The target was phosphopantetheine-protein transferase from Rhizobium.

Target sequence: MPVVEPLADIRQVDIWNWSLEIPASEDAVSGTCLSQDELERAQRFVKPRDTRRYMAGRAGLRSILGDYLSIAPKDVRFSYTEFGKPYLDTTGERPLEFNLSHSADQALLAVSRHFTLGVDVEEIKPIAEDVAGHFFSAAECTELRAYPTHEHMAAFYRCWTRKEAFVKAHGAGLSLALDCFDVSLSASPQQILRRLDPAVGAAQDWMIMNIDVAEGFCAAVAVLNSGQHVHLRYCGDWRARPRIASIT

Starting minibinder sequence: MSEEEKYLKRVEELEKEVVEAYEFGKLTDSWYWNIIEKIDILEYKARKAGIQDVEALERVRKLFENLTA

In silico complex, binder last:
């Protein structure tokens, strides 16, 4: 829909997705979005491609969040939870939840004023044979083995991104044992979160959803929705959305 | 628990995560970037808390860089 009136009572999650491959002429624009700390961090990466991807990722993050907050990108301030999850260090009246992931040349950001959330994106590529046995639950491993061999990579990354999105949303960091919950590996599941240890939370309070991304990638979002409906709004690339930019 | 004790526990947990991921082949792109961010955040928290002994975190950083070279 080309023009949509904001619906203040709608429980939304906005999904932003952009390329980390930017023209060299746009590197300077990325730099103007970053904080001093981020500029210094960018200088310490060993691989030049990591520098470019870090800067492109942070420029998008700051530009998008700045639009929601009506402040300049470089003025967005972050704090971190005990387990390292970033959150906005703001005193504004409308809290804003977000989570960023990137893999290869793709960045994915989820934003909500209502829900704690986590997001993960991964390029589908070869991975070591026994990773699933170490990191997935027994039920998830059984489901993975039931796929034809040529589908194993895609099924693995569906499971992985769903689990990582949940771990990031839950916020317990390394303390959350990966075998205390089960996710579906199905490409088109009715319900992705199938089991959660009651010590960790109630499964019905969480929703995990697929996110559509570029060919060759998997992505998921996990949301603490407490039984509420969640509406995903696909916002696309931040560089293509001048309507969100505040008046400078 | 003191801020330094919390920090050191987090550094130890991060070292264990890096070693385990390498040992069992958990080297996805998002994992790579998540570790980078965790190291950076621990460095930031140490500075903010005035923690002077950062040798443990530097060992984890060097380990990570070596294992992912």
């Amino acid at each position: 829909m080309p023009v949509v009136e904001p619906l203040a009572d709608i429980r939304q999650v906005d999904i932003w997705n952009w390329s980390l491959e930017i023209p060299a002429s746009e590197d300077a624009v990325s730099g103007t979005c970053l904080s001093q700390d981020e500029l210094e961090r960018a200088q310490r990466f060993v691989k030049p491609r990591d520098t470019r991807r870090y800067m492109a990722g942070r420029a998008g993050l700051r530009s998008i969040l700045g639009d929601y907050l009506s402040i300049a990108p470089k003025d967005v301030r972050f704090s971190y939870t005990e387990f390292g999850k970033p959150y906005l260090d703001t005193t504004g009246e409308r809290p804003l939840e977000f989570n960023l992931s990137h893999s290869a040349d793709q960045a994915l950001l989820a934003v909500s004023r209502h829900f704690t959330l986590g997001v993960d994106v991964e390029e589908i590529k070869p991975i070591a044979e026994d990773v699933a046995g170490h990191f997935f639950s027994a039920a998830e491993c059984t489901e993975l083995r039931a796929y034809p061999t040529h589908e194993h990579m895609a099924a693995f990354y569906r499971c992985w991104t769903r689990k990582e999105a949940f771990v990031k949303a839950h916020g317990a960091g390394l303390s959350l044992a990966l075998d205390c919950f089960d996710v579906s590996l199905s490409a088109s599941p009715q319900q992705i979160l199938r089991r959660l240890d009651p010590a960790v939370g109630a499964a019905q309070d969480w929703m995990i959803m697929n996110i559509d991304v570029a060919e060759g990638f998997c992505a998921a979002v996990a949301v603490l929705n407490s039984g509420q409906h969640v509406h995903l709004r696909y916002c696309g690339d931040w560089r293509a959305r001048p309507r969100i930019a505040s008046i400078t | 628990m003191s801020e330094e004790e919390k920090y050191l526990k987090r550094v130890e947990e991060l070292e264990k995560e890096v070693v385990e991921a390498y040992e069992f082949g958990k080297l996805t792109d998002s994992w790579y970037w998540n570790i980078i961010e965790k190291i950076d955040i621990l460095e930031y928290k140490a500075r903010k808390a005035g923690i002077q002994d950062v040798e443990a975190l530097e060992r984890v950083r060097k380990l990570f860089e070596n294992l992912t070279a």

All structures and effects on binding were computed from modelled interfaces, not measured.

## Variant 1: K26Q

K26Q, in a binder loop, gave a poorer predicted binder than the starting design and was dropped. The lysine had rested against target F135 and W160. Glutamine kept these contacts and added target V131, but the backbone of binder D29 lost its hydrogen bond to target E122. A long, positive side chain may suit the aromatic neighbours better.

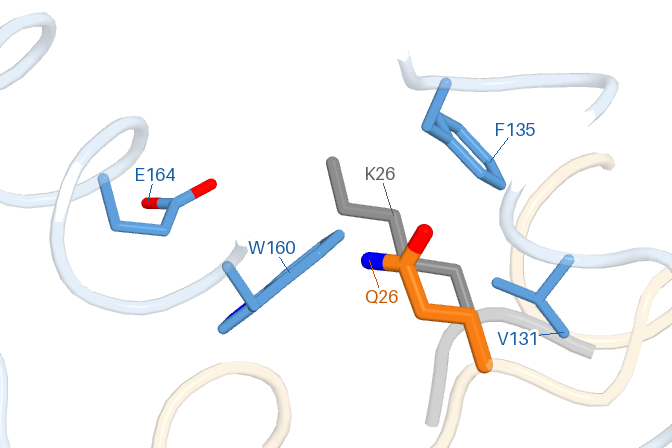
K26Q, with the old side chain in gray, the new one in orange, and target V131, F135, W160 and E164 in blue. In every panel, a dashed line is a polar contact in that particular model; some don't hold up in repeat predictions, and the text doesn't count them.

## Variant 2: W33L

In helix 2, W33L was predicted to be severely damaging. The tryptophan had nestled among target F45, D50, Y54 and H102, and with leucine the binder could not be placed reliably. Leucine was probably too small to replace the broad indole ring.

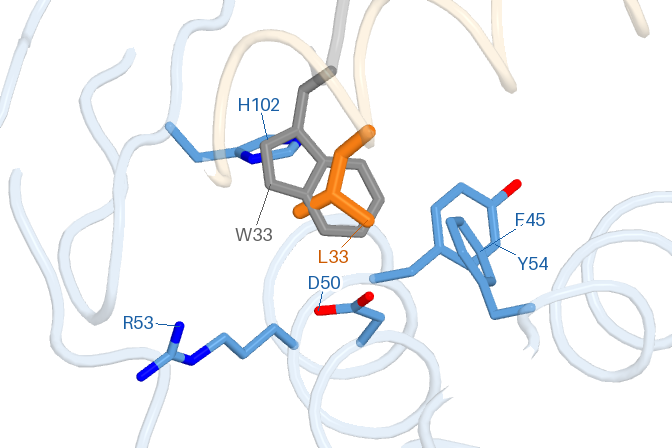
W33L among target F45, D50, R53, Y54 and H102.

## Variant 3: Y32F

Y32F, also in helix 2, was predicted to be tolerated, without benefit, and was not kept. Removing the hydroxyl cost a hydrogen bond to target D50, although the ring still touched that residue. New hydrogen bonds from binder S30 and W33 to target S101 and H102, respectively, may have compensated.

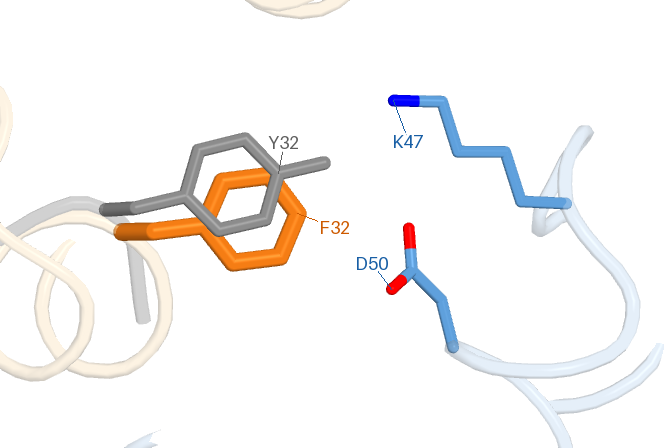
Y32F with target K47 and D50.

## Variant 4: S30G

S30G, near the start of helix 2, produced a better predicted binder, which became the best design so far. Serine had hydrogen-bonded to target D120 and lain against target E122, whereas glycine retained only the backbone hydrogen bond to E122. Nearby, binder T28 exchanged target W160 for Y157, and binder D29 lost hydrogen bonds to target S103 and E122. Relief of crowding is possible, but the contacts did not clearly explain the gain.

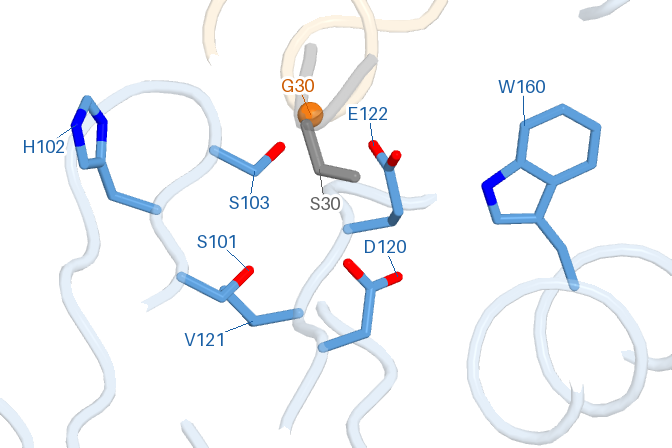
S30G with surrounding target residues, including S103, D120, E122 and W160.

## Variant 5: I41A

The helix 2 mutation I41A was predicted to be advantageous and was carried forward with S30G. Alanine met target Y80 and G84 just as isoleucine had, suggesting that a methyl group sufficed and let the helix settle more easily. Elsewhere, binder F24 reached target D130 and binder L27 reached target V131 and F135, while binder K26 left target F135 and W160.

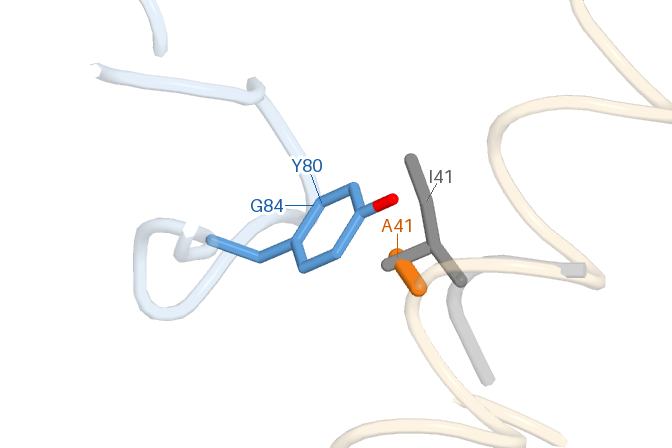
I41A with target Y80 and G84.

## Variant 6: D29M

With D29M at the start of helix 2, the variant was a much poorer predicted binder than the best design so far. Aspartate had touched target S103 and hydrogen-bonded to the backbone of target A104. Methionine left the binding position uncertain, plausibly because a long nonpolar side chain cannot replace a short hydrogen-bond acceptor.

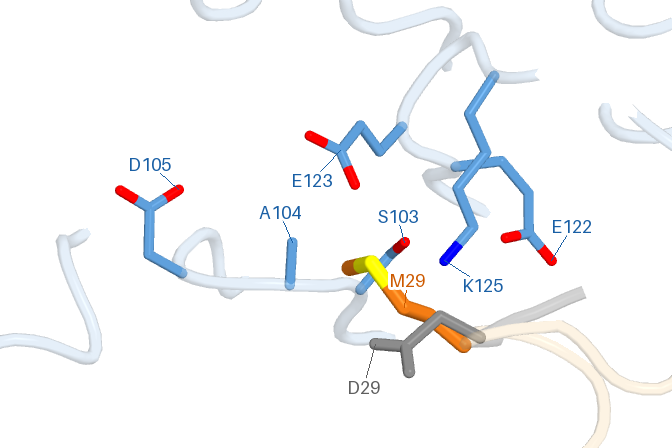
D29M laid onto the earlier design's pose, with target residues including S103, A104 and K125.

## Variant 7: I39P

I39P, in the middle of helix 2, was predicted to be highly damaging. Neither residue made a persistent contact with the target, so the cause may lie within the binder. Proline lacks the backbone amide hydrogen that a helix relies on and probably distorted this one, which carried much of the interface.

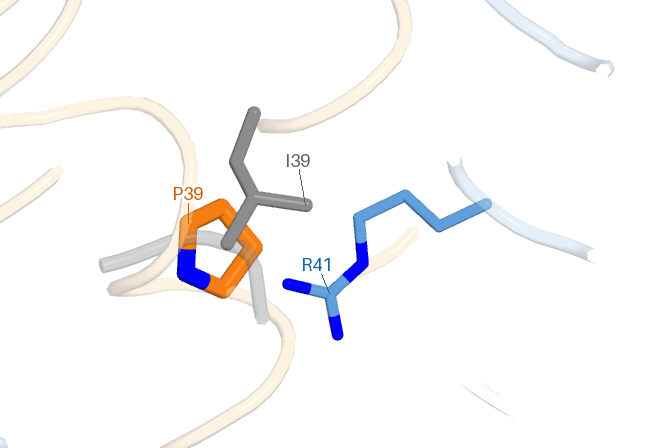
I39P with target R41.

## Variant 8: R10S

Predicted binding was essentially unchanged by R10S in helix 1, and the mutation was not adopted. Arginine had formed a salt bridge with target E82 and leaned on target F83, while serine had no lasting partner. These interactions therefore appeared dispensable.

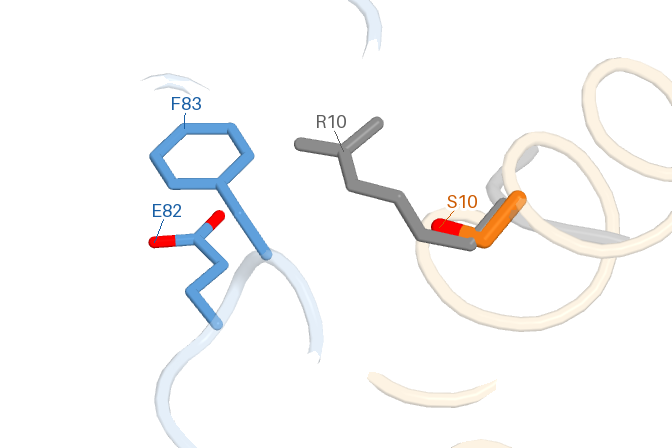
R10S with target E82 and F83.

## Variant 9: A41K

A41K made the design a far poorer predicted binder. Lysine preserved the contacts with target Y80 and G84 and even added a hydrogen bond to the G84 backbone, but binder E37 lost touch with target P86. The long, charged side chain may have kept helix 2 from seating closely.

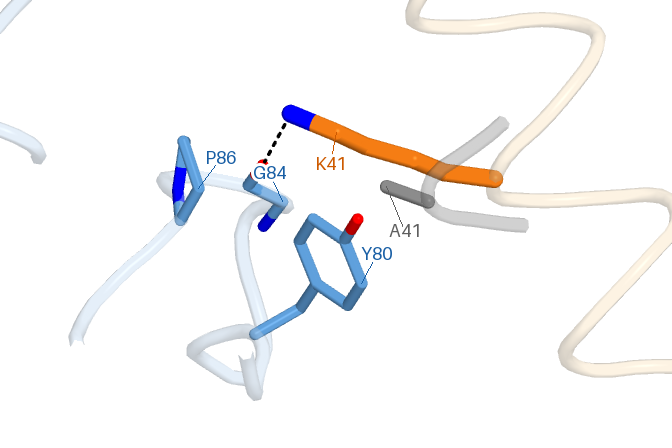
A41K with target Y80, G84 and P86.

## Variant 10: A41E

At the same position, A41E was predicted to be damaging, and alanine stayed. The binder adopted a different pose, in which glutamate held neither target Y80 nor G84. Since hydrophobic, positive and negative side chains all fared worse than alanine, size was the likeliest shared problem.

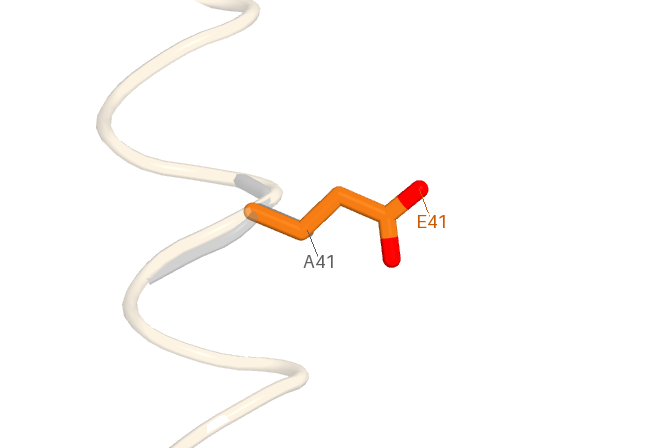
A41E with the old binder laid onto the new pose and no target residue near enough to draw.

## Variant 11: R61W

R61W, in helix 3, yielded a better predicted binder and joined S30G and I41A in the best design so far. The arginine had sat near the like charge of target R44, whereas tryptophan lay against target R41, R44 and F45. The mutation probably both relieved repulsion and supplied a flat surface suited to arginine and phenylalanine side chains. Binder Y32 also gained contact with target F45, and binder K26 returned to target F135 and W160 as binder L27 disengaged.

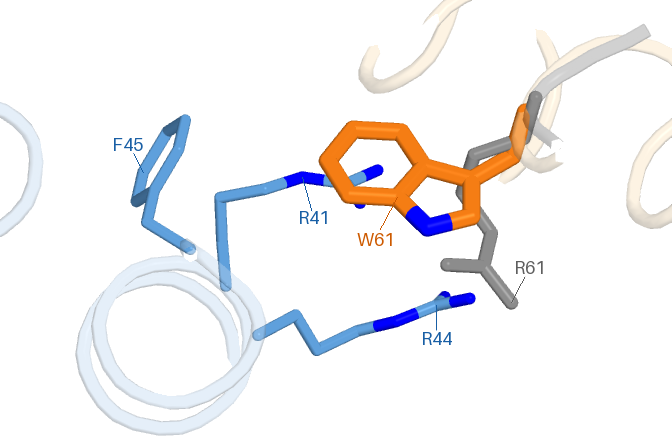
R61W with target R41, R44 and F45.

## Variant 12: W61Y

The W61Y variant was a poorer predicted binder, so tryptophan remained. Tyrosine did not maintain the contacts with target R41, R44 and F45, and the binder sat differently. Aromatic character alone seemed insufficient, and the larger ring system may be needed to span this patch.

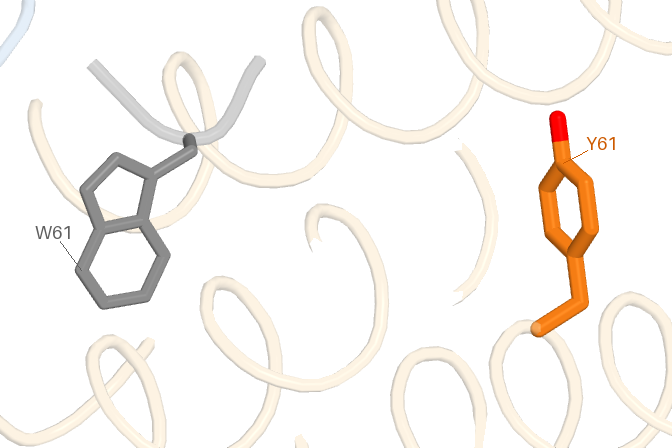
W61Y with the old binder laid onto the new pose, where no target residue was close enough to show.

## Variant 13: I39D

I39D, in helix 2, was predicted to be strongly damaging. Isoleucine had only grazed target R41, yet with aspartate no dependable binding arrangement emerged, despite the possible charge pairing. Together with I39P, this suggested a structural role for the isoleucine, since both replacements form helices poorly and remove hydrophobic bulk.

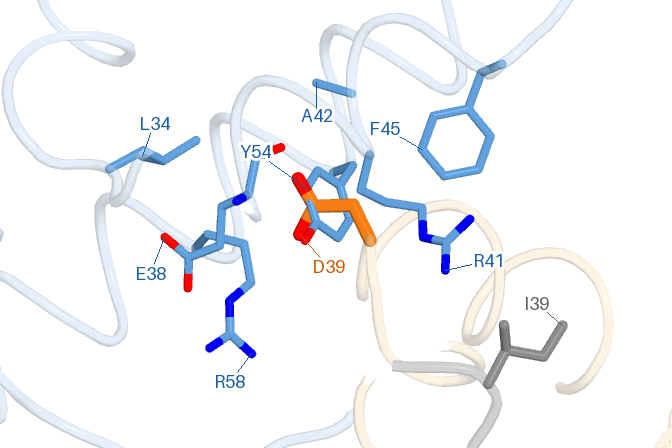
I39D laid onto the earlier design's pose, with target residues including E38, R41, F45 and Y54.

## Variant 14: F24H

In helix 1, F24H was predicted to be tolerated but brought no gain and was not retained. Histidine kept the contacts with target H134 and F135 and added a hydrogen bond to H134. Either ring apparently provided adequate packing.

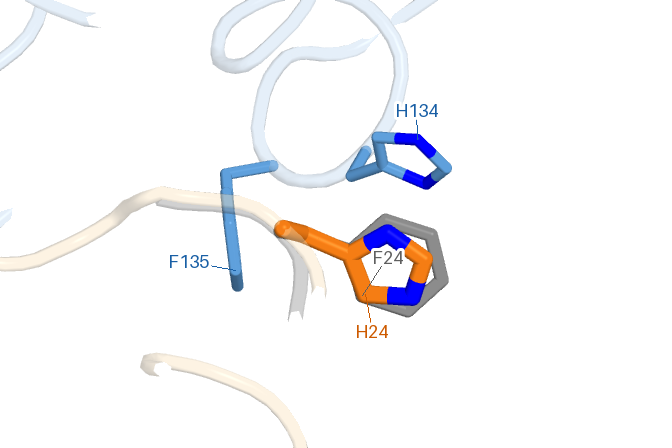
F24H with target H134 and F135.

## Variant 15: N34S

N34S, in helix 2, resulted in a much poorer predicted binder. Asparagine had made only glancing contact with target D120, E164 and K168; serine brushed target E122 in an altered pose. The amide may help position the helix beside these charged residues, but such faint contacts did not account for so large an effect.

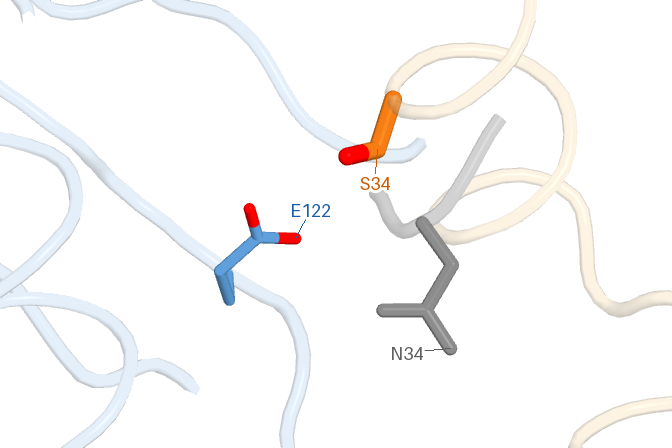
N34S with target E122, the old binder laid onto the new pose.

## Variant 16: R47K

R47K, late in helix 2, was predicted to be neutral, and arginine was kept. Both side chains formed a salt bridge with target D37, suggesting that either positive group could serve.

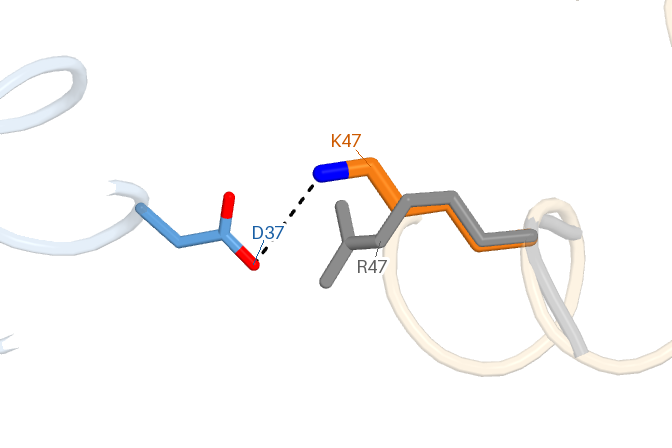
R47K with target D37.

## Variant 17: I36V

The helix 2 mutation I36V was predicted to be tolerated, with no advantage, and was not carried forward. Although one carbon smaller, valine preserved the contacts with target F45 and Y54 and also met target R41. Both branched hydrophobic residues seemed to suit this aromatic surface.

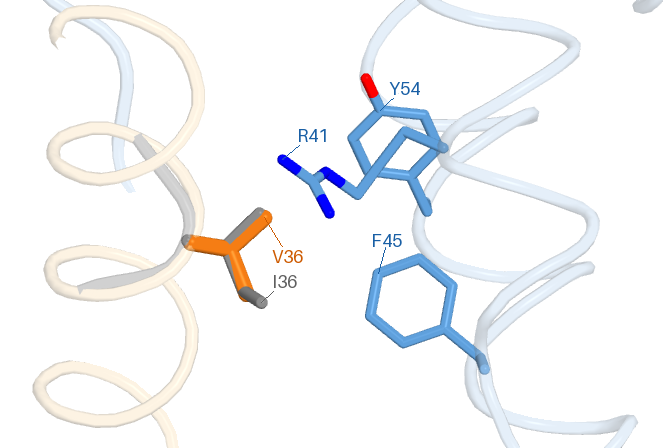
I36V with target R41, F45 and Y54.

## Final design

The best design overall was variant 11, which combined S30G, I41A and R61W. It was a far better predicted binder than the starting design, and its interface was modelled with confidence.

Final sequence: MSEEEKYLKRVEELEKEVVEAYEFGKLTDGWYWNIIEKIDALEYKARKAGIQDVEALERVWKLFENLTA

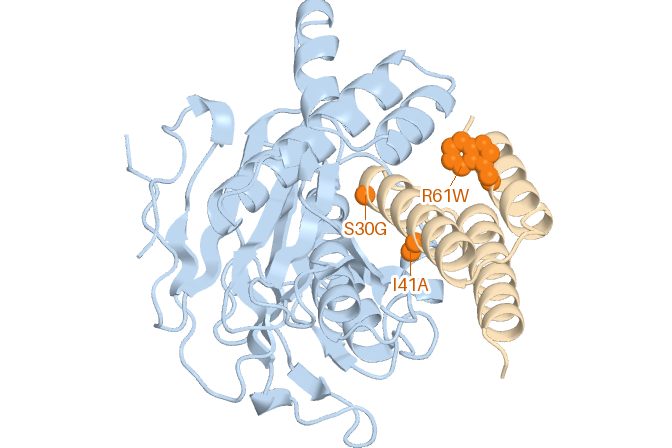
The final complex, with the target in pale blue, the binder in pale orange and the side chains that differ from the start as orange spheres.

## What the predictions favored

The predictions favored an interface centered on binder helix 2, with large aromatics on either side of target F45: binder W33 toward target Y54 and H102, and binder W61, from helix 3, toward target R41 and R44. Minimal residues were preferred at binder position 30 (glycine, by target E122) and position 41 (alanine, against target Y80 and G84). Binder K26, the polar D29 and N34, and the hydrophobic I39 each outperformed the replacements tried.

Other binder positions allowed some choice: phenylalanine or histidine at 24, tyrosine or phenylalanine at 32, isoleucine or valine at 36, arginine or lysine at 47, and arginine or serine at 10. Binder D40, E43 and E58 formed salt bridges with the target's R41 and R44 patch, although their importance was not tested.

The predictions argued against smaller side chains at binder positions 33, 34 and 61, a positive charge at 61, bulky or charged residues at 41, a long nonpolar residue at 29, and proline or aspartate at 39.